Scientist: The target is iron-sulfur cluster insertion protein ErpA 1 from Methylococcus capsulatus: MTSIVDLTPSEPALIFTGNAAAKVSELIAEEGNPALKLRVYVSGGGCSGMQYGFAFEEAVNEDDTTVEKDGVVLLVDPTSLQYLQGAEIDYQEGLEGSRFVIKNPNATSSCSCGSSFSVDGGASCSSH

The starting design is a 64-residue minibinder: GSRTFIFDENMPPEEVIEQAEELIEERADNDEARRRVRRIIDQIRENPAAYTDGMLRILLILRR

Predicted structure:
Amino acid sequence: MTSIVDLTPSEPALIFTGNAAAKVSELIAEEGNPALKLRVYVSGGGCSGMQYGFAFEEAVNEDDTTVEKDGVVLLVDPTSLQYLQGAEIDYQEGLEGSRFVIKNPNATSSCSCGSSFSVDGGASCSSH
Amino acid sequence: GSRTFIFDENMPPEEVIEQAEELIEERADNDEARRRVRRIIDQIRENPAAYTDGMLRILLILRR
Repeated sequence: MTSIVDLTPSEPALIFTGNAAAKVSELIAEEGNPALKLRVYVSGGGCSGMQYGFAFEEAVNEDDTTVEKDGVVLLVDPTSLQYLQGAEIDYQEGLEGSRFVIKNPNATSSCSCGSSFSVDGGASCSSH
Repeated sequence: GSRTFIFDENMPPEEVIEQAEELIEERADNDEARRRVRRIIDQIRENPAAYTDGMLRILLILRR
């Protein structure tokens, strides 16, 4: 018993679905570098809503939160984690195209009340 | 940074291609990487609906 993380999954930092993990795993395998991990972060933006950033990295920073699903590792830095806590990253396939979809409870209120991503009980949405 | 691909649910293909071209100018350091990324850009033009796969591959190529 060396870990305190046997807390319930209902408090995960970020949820990464099997569909998303399968797709990222496919992309990493095609490049032939199994050490790659996917970093997700929130980029502050204007009034048009939230912007998310993705990058592939080999290194894990000491402060990163990591999420593993089906052999794929997702990295989130502490600042971005504040905005991504409880979010779900999914991959949806459609005949017109496929894309990653992020269901973020911190932004699903449709509260586009500021120039950027809003967090309930947080900082910027009060202007409405 | 320069290694980030910004996603927006309504991003038009033109902005996707512009990001890719900026990444080539900033990050490509050999002809092989340029050829691979140009090929992916052509694929995005032919099938814009699948651009997320192409852009993630570009990030992977230019990571090296």

How does it sit on the target?

Colleague: All the structures and binding effects here come from computation, not measurement. The binder's N-terminal loop runs along a target strand, with Phe5 and Phe7 forming backbone hydrogen bonds to target Phe54 and Tyr52. From its third helix, Leu56 and Leu60 cover a hydrophobic patch of target Leu27, Phe54, Phe56 and Phe100. Binder Asp53 and Arg57 form salt bridges with target Lys23 and Glu30. Each variant is built on and compared with the best design so far, the incumbent.

Scientist: Can the binder mutation L60V be regarded as beneficial?

Colleague: No, it is predicted to be inconsequential. The shorter valine keeps target Glu31 and Phe56 but loses Leu27. The pose shifts, breaking binder Phe7's backbone bond while binder Glu9 gains a salt bridge to target Arg99, which may compensate. Leucine stays.

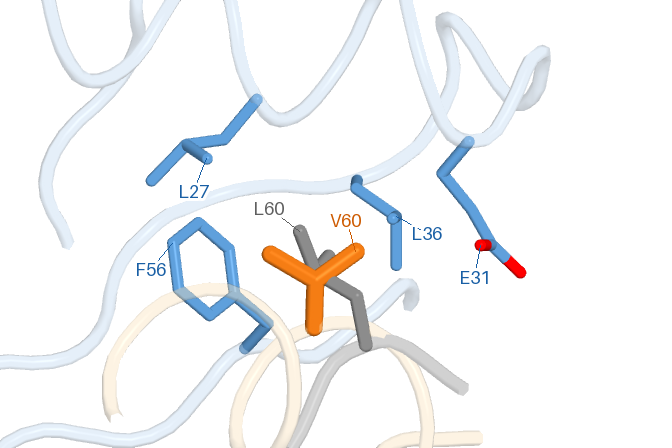
L60V beside target Leu27, Glu31 and Phe56, with the old side chain gray, the new one orange and target residues blue. Here and below, any dashes link polar atoms that lie close in one sampled model; the discussion ignores those that don't recur across predictions.

Scientist: Would A49S help or hurt the interaction?

Colleague: Neither, really, in the prediction. This loop alanine rests against target Glu96, and serine's hydroxyl bonds to that residue's backbone, perhaps gaining little over bonding to water. It is not kept.

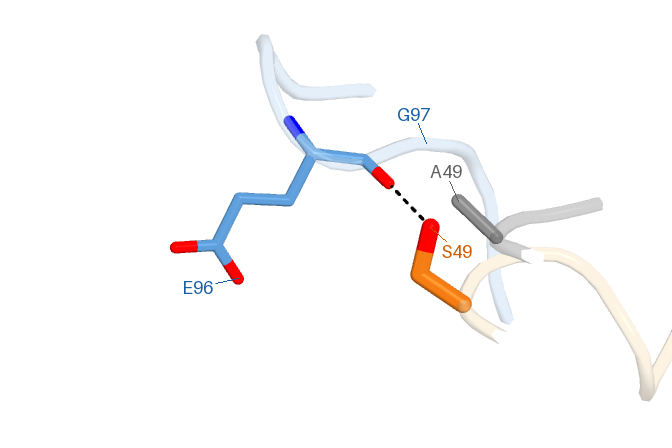
A49S near target Glu96 and Gly97.

Scientist: Could E9Q with L60I give a tighter hold?

Colleague: No, the modelled hold stays similar. Binder Glu9 has no steady partner, whereas glutamine hydrogen-bonds to target Phe100 and Ser115. Isoleucine keeps leucine's contacts and adds target Leu36. The extra contacts bring no evident advantage, and the incumbent stands.

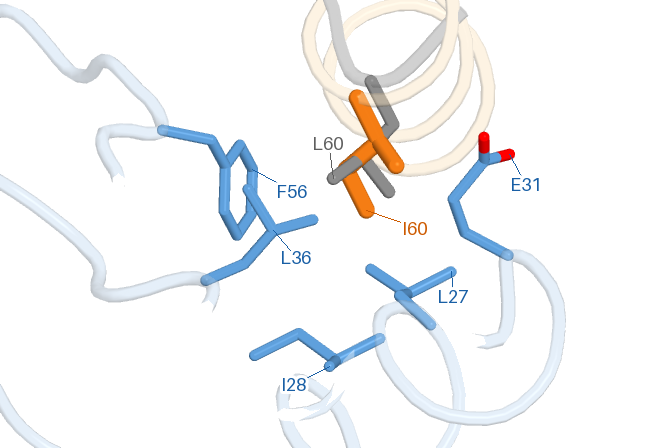
L60I among target Leu27, Glu31, Leu36 and Phe56.

Scientist: Could you say whether D8Y is a favourable change?

Colleague: Yes, it is predicted to be favourable, and this variant becomes the incumbent. The loop aspartate makes no lasting contact, while tyrosine lies against target Gln51. Its broad ring probably buries surface that a short, charged side chain cannot.

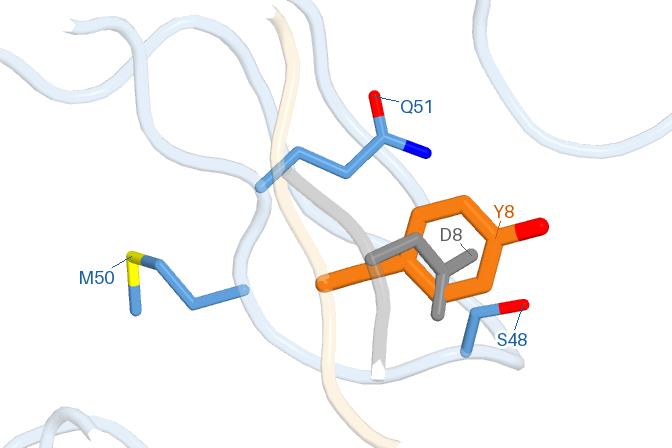
D8Y near target Ser48, Met50 and Gln51.

Scientist: Do T4I, I6K, R57Y and R64K make the association less stable?

Colleague: Yes, far less stable by prediction, so they are dropped. In the incumbent, Thr4 hydrogen-bonds to target Tyr41, Ile6 touches target Gln51, Arg57 pairs with target Glu30, and Arg64 grazes target Glu31. Losing the hydroxyl and the charge pair may matter, but the variant has no reliable pose to inspect.

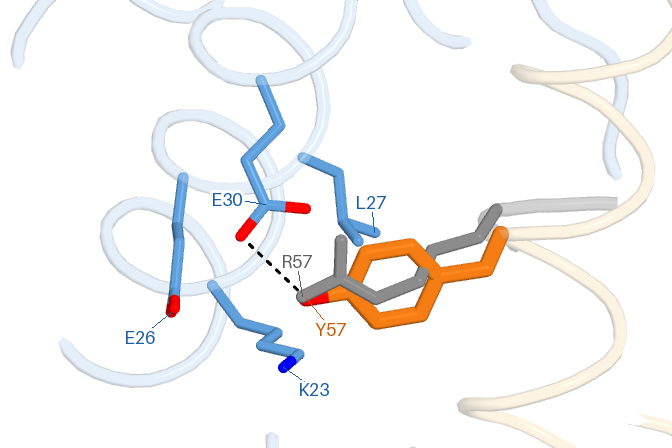
R57Y beside target Lys23, Leu27 and Glu30.

Scientist: Is I6V beneficial for engaging the target?

Colleague: No, its computed effect is negligible, and Ile6 stays. Valine still touches target Gln51, suggesting that this contact can spare a carbon.

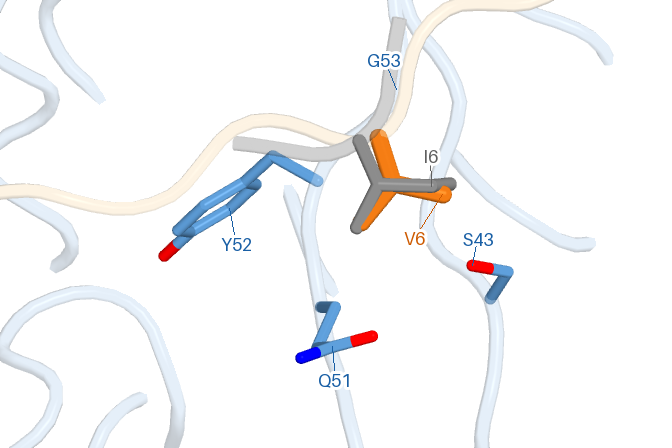
I6V near target Gln51, Tyr52 and Gly53.

Scientist: Would I6P, F7E, T52W and L60I together help or hurt?

Colleague: They are predicted to hurt and are discarded. Proline loses target Gln51, and glutamate leaves target Tyr52 and Phe54 for Arg99. In the helix, tryptophan adds target Phe54 to threonine's contacts, while isoleucine keeps leucine's. The pose shifts and both backbone bonds to the strand disappear, so loop disruption is a plausible cause.

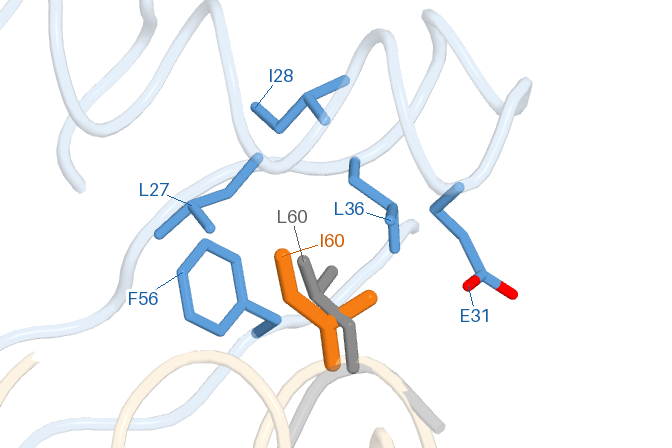
L60I with target Leu27, Ile28, Glu31 and Phe56.

Scientist: Could F7R alone tighten the hold?

Colleague: No, a looser hold is expected, so Phe7 stays. Its ring lies against target Tyr52 and Phe54, an aromatic surface that probably suits a charged arginine poorly. The variant's placement is uncertain.

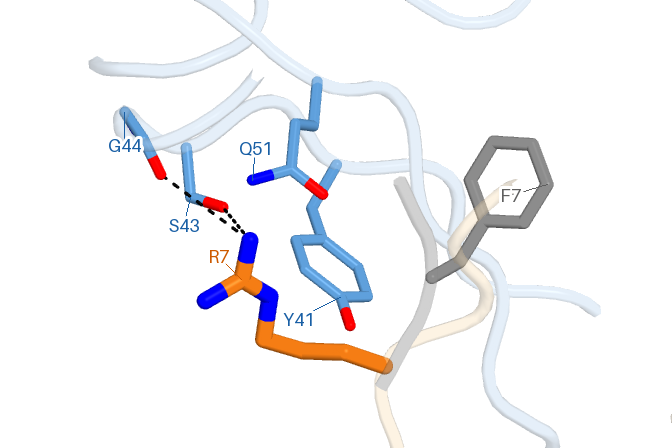
F7R near target Tyr41, Ser43 and Gln51, with the old binder laid onto the new pose.

Scientist: Are R36N, A49I and L56I favourable together?

Colleague: They are neutral in the prediction and are not kept. In the second helix, asparagine gives up a salt bridge to target Glu31. Binder Ile49 packs against target Glu96 and Arg99, while binder Ile56 loses target Leu27 but retains the phenylalanines. The salt bridges from binder Asp53 and Arg57 also go, so new packing may offset the losses.

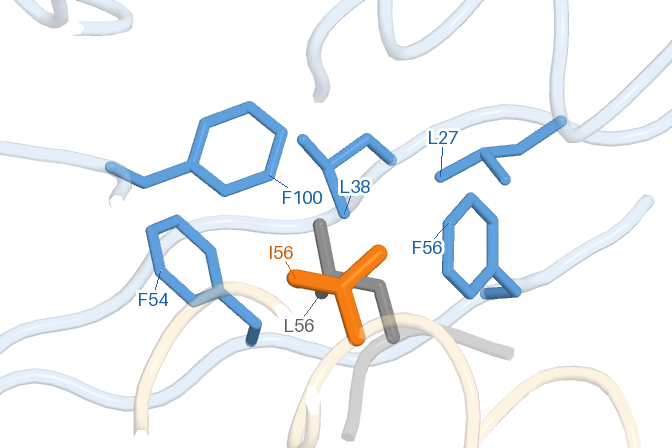
L56I among target Leu27, Phe54, Phe56 and Phe100.

Scientist: Do R57K, L60M, I61Y and R63Y destabilize the association?

Colleague: Yes, the modelled association is much less stable, and the incumbent remains. These mutations rework the third helix where it meets target Leu27, Glu30, Glu31 and Phe56, and remove binder Arg63's salt bridge to target Glu58. No dependable pose emerges, and no single mutation can be blamed.

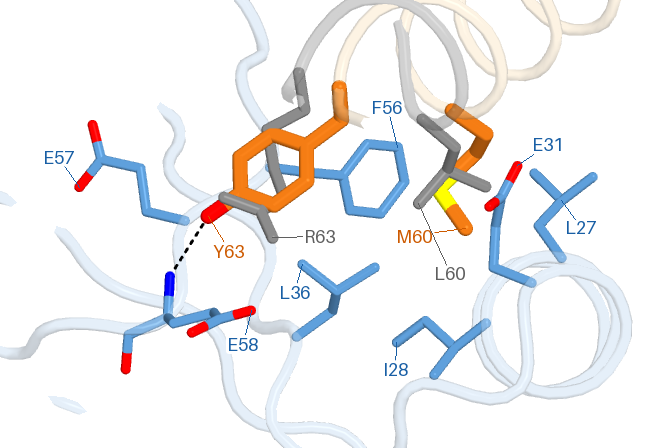
L60M and R63Y near target Leu27, Leu36, Phe56 and Glu58.

Scientist: Can A50L with L60I be considered beneficial?

Colleague: No, the pair is computed to be inconsequential and is set aside. The loop alanine brushes target Gly97 and Ser98, while the larger leucine finds no steady partner. Isoleucine preserves the contacts at position 60.

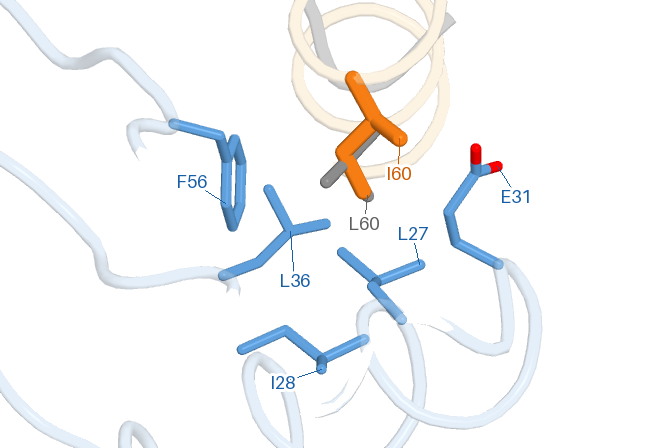
L60I beside target Leu27, Glu31 and Phe56.

Scientist: Would L60I by itself help or hurt?

Colleague: Neither, by prediction, so Leu60 stays. Isoleucine keeps target Leu27, Glu31 and Phe56 and adds Leu36. Taken with valine, this suggests a site tolerant of branched aliphatic side chains.

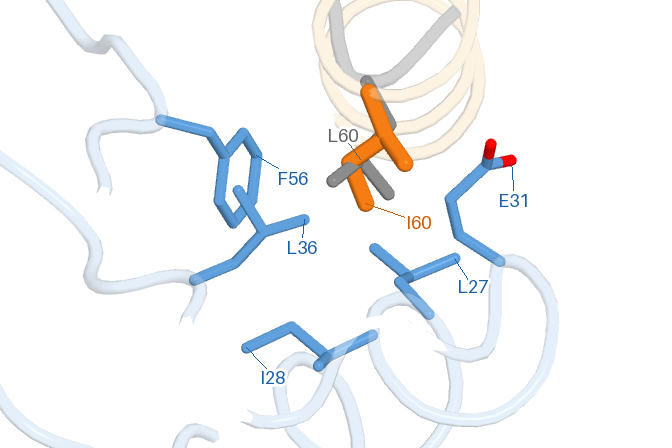
L60I among target Leu27, Glu31, Leu36 and Phe56.

Scientist: Could R36L, A50H and R63Y give a tighter hold?

Colleague: Yes, a tighter hold is predicted, and all three enter the incumbent. Histidine settles against target Gly97 and Ser98, which alanine only brushes. Tyrosine keeps arginine's packing with target Leu36 and Glu58 and adds Phe56, while the new leucine has no steady contact. Salt bridges to target Glu31 and Glu58 are lost, so packing may outweigh them, though the credit cannot be divided.

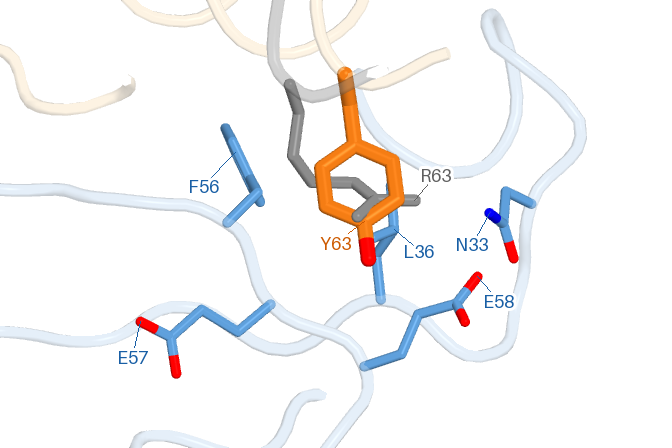
R63Y beside target Leu36, Phe56 and Glu58.

Scientist: Is the combination of F5M, N47R, A49H and L59F favourable?

Colleague: No, it is predicted to be strongly unfavourable and is dropped. In the incumbent, Phe5 pairs with the target strand, Asn47 and Ala49 lie by target Glu96, and Leu59 contacts target Phe54 and Phe56. Larger side chains might crowd the interface, but the new pose is too uncertain to tell.

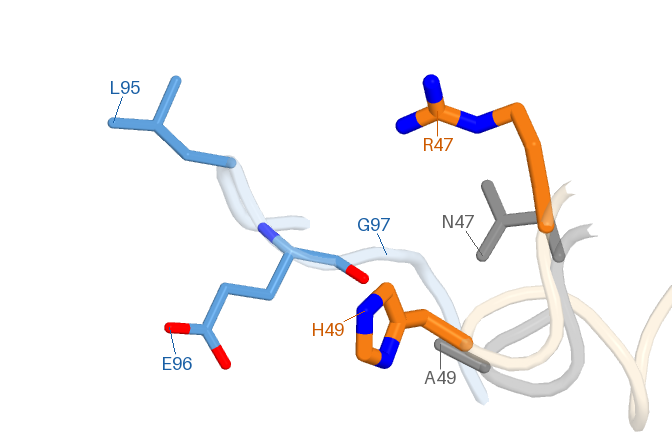
A49H and N47R near target Leu95, Glu96 and Gly97.

Scientist: Does E9L make the association less stable?

Colleague: Yes, computed stability falls, and the incumbent stands. Unlike the unengaged glutamate, leucine packs against target Tyr52, Phe54, Phe100 and Ile102. The loop slides by two residues, so binder Leu9 and Phe7 now make the backbone bonds to target Tyr52 and Phe54. These reasonable-looking contacts do not explain the decline.

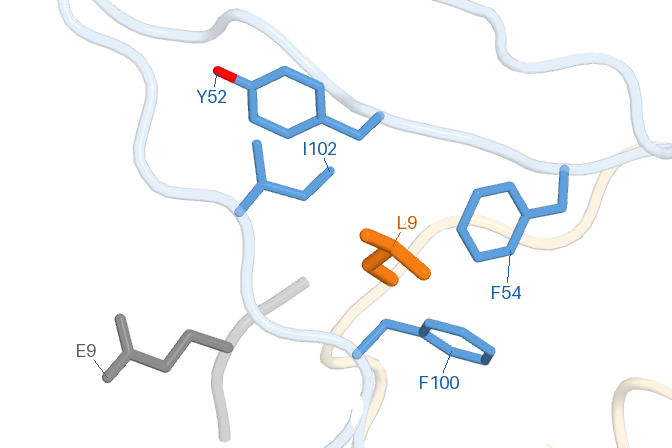
E9L among target Tyr52, Phe54, Phe100 and Ile102, with the old binder laid onto the new pose.

Scientist: Can F7Y, A49L, R57I and L59I be regarded as beneficial?

Colleague: No, they are predicted to be highly detrimental, and none is kept. They add a hydroxyl to the ring lying against target Tyr52, Phe54 and Ile102, remove the charge paired with target Glu30, and reshape side chains by target Glu96 and Phe56. Any could contribute, and the variant cannot be placed reliably.

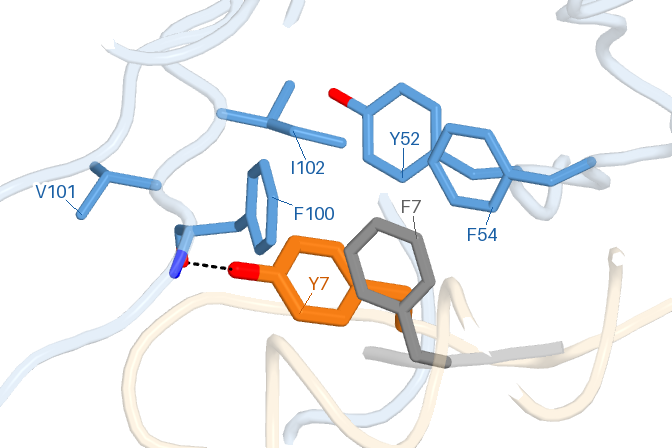
F7Y beside target Tyr52, Phe54 and Ile102.

Scientist: Would T4F with D53Q help or hurt?

Colleague: Hurt, and badly, in the prediction, so both are discarded. Phenylalanine may be too bulky for threonine's place against target Tyr41 and Gly53, and neutral glutamine cannot keep the salt bridge to target Lys23. There is no trustworthy pose to check either idea.

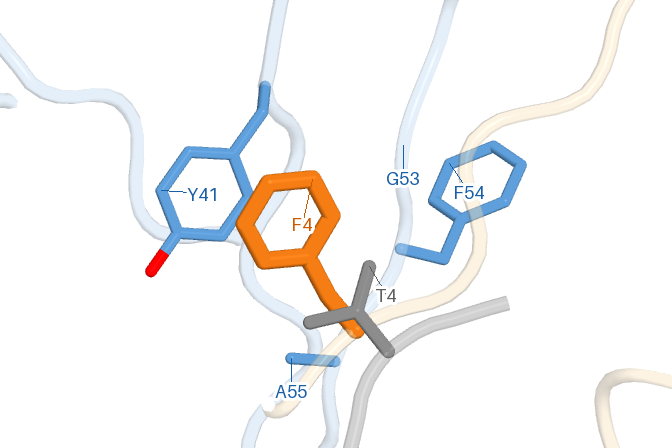
T4F near target Tyr41, Gly53 and Phe54.

Scientist: Could G1S, E9L, Y63A and R64N tighten the hold?

Colleague: Yes, the modelled hold is tighter, making this the incumbent. Position 1 stays unengaged, and binder Leu9 again meets target Tyr52 and Phe54 as the loop slides. Alanine retains only target Phe56, while asparagine hydrogen-bonds to target Glu31 and Asn33, where arginine has no steady partner. Since E9L alone fares worse, the gain seems to need something from its companions.

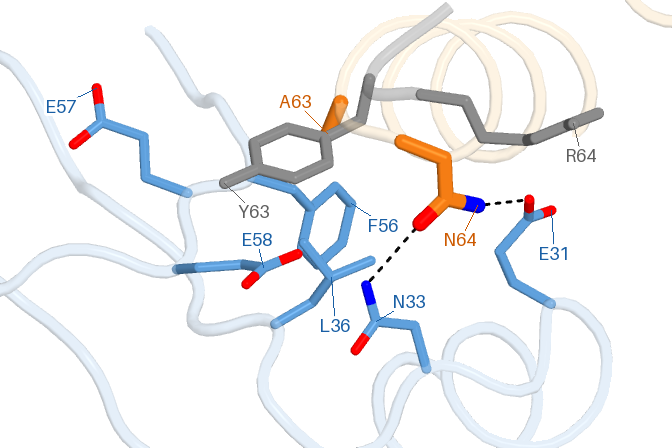
Y63A and R64N near target Glu31, Asn33 and Phe56.

Scientist: Could you say whether L23Y with A49S is favourable?

Colleague: Yes, slightly favourable by prediction, and both are carried forward. Binder position 23, in the first helix, has no steady target contact either way. Serine, like alanine, only skims target Glu96, Gly97 and Ser98. The contacts do not account for this small gain.

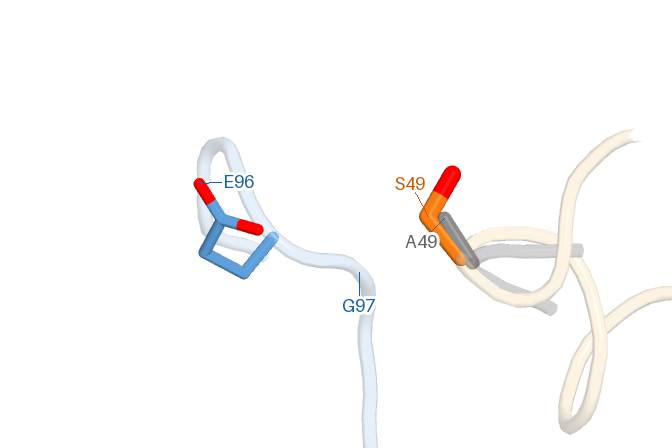
A49S beside target Glu96 and Gly97.

Scientist: Which design is best overall?

Colleague: That variant, carrying G1S, D8Y, E9L, L23Y, R36L, A49S, A50H, R63A and R64N relative to the start. Its predicted binding is far better than the starting design's, with moderate confidence in the interface. Its sequence is: SSRTFIFYLNMPPEEVIEQAEEYIEERADNDEARRLVRRIIDQIRENPSHYTDGMLRILLILAN

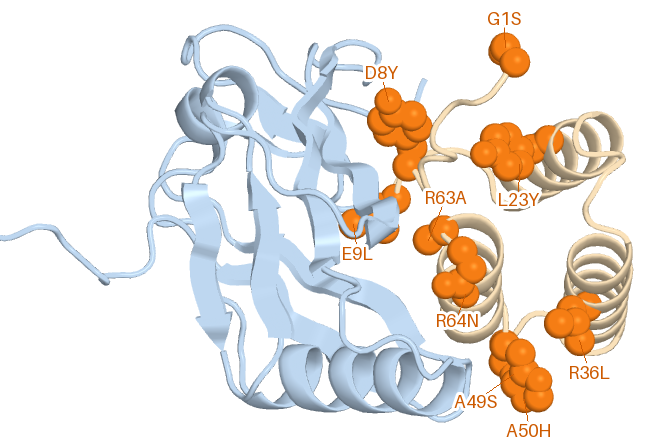
The final complex, with the target pale blue, the binder pale orange and side chains that differ from the start as orange spheres.

Scientist: What does this target want from a binder?

Colleague: The predictions favour a loop paired with the target strand, alongside a helix covering the hydrophobic patch. In the loop, binder Phe7 and Leu9 make backbone bonds to target Phe54 and Tyr52, although Leu9 alone is no improvement. The clearest single gain is binder Tyr8, a ring against target Gln51.

On the helix, they favour aliphatic side chains at binder positions 56, 59 and 60, facing target Leu27, Phe54, Phe56 and Phe100, with valine or isoleucine tolerated at 60. Polar residues line the edge: binder Thr52 bonds to target Ser98, binder Asp53 and Arg57 pair with target Lys23 and Glu30, and binder Asn64 reaches target Glu31 and Asn33.

They disfavour charge at binder position 7, at least in the original loop alignment. Changes at binder positions 4, 53, 57 and 59 call for caution, since each appears only in variants predicted to bind far worse, though always alongside other mutations.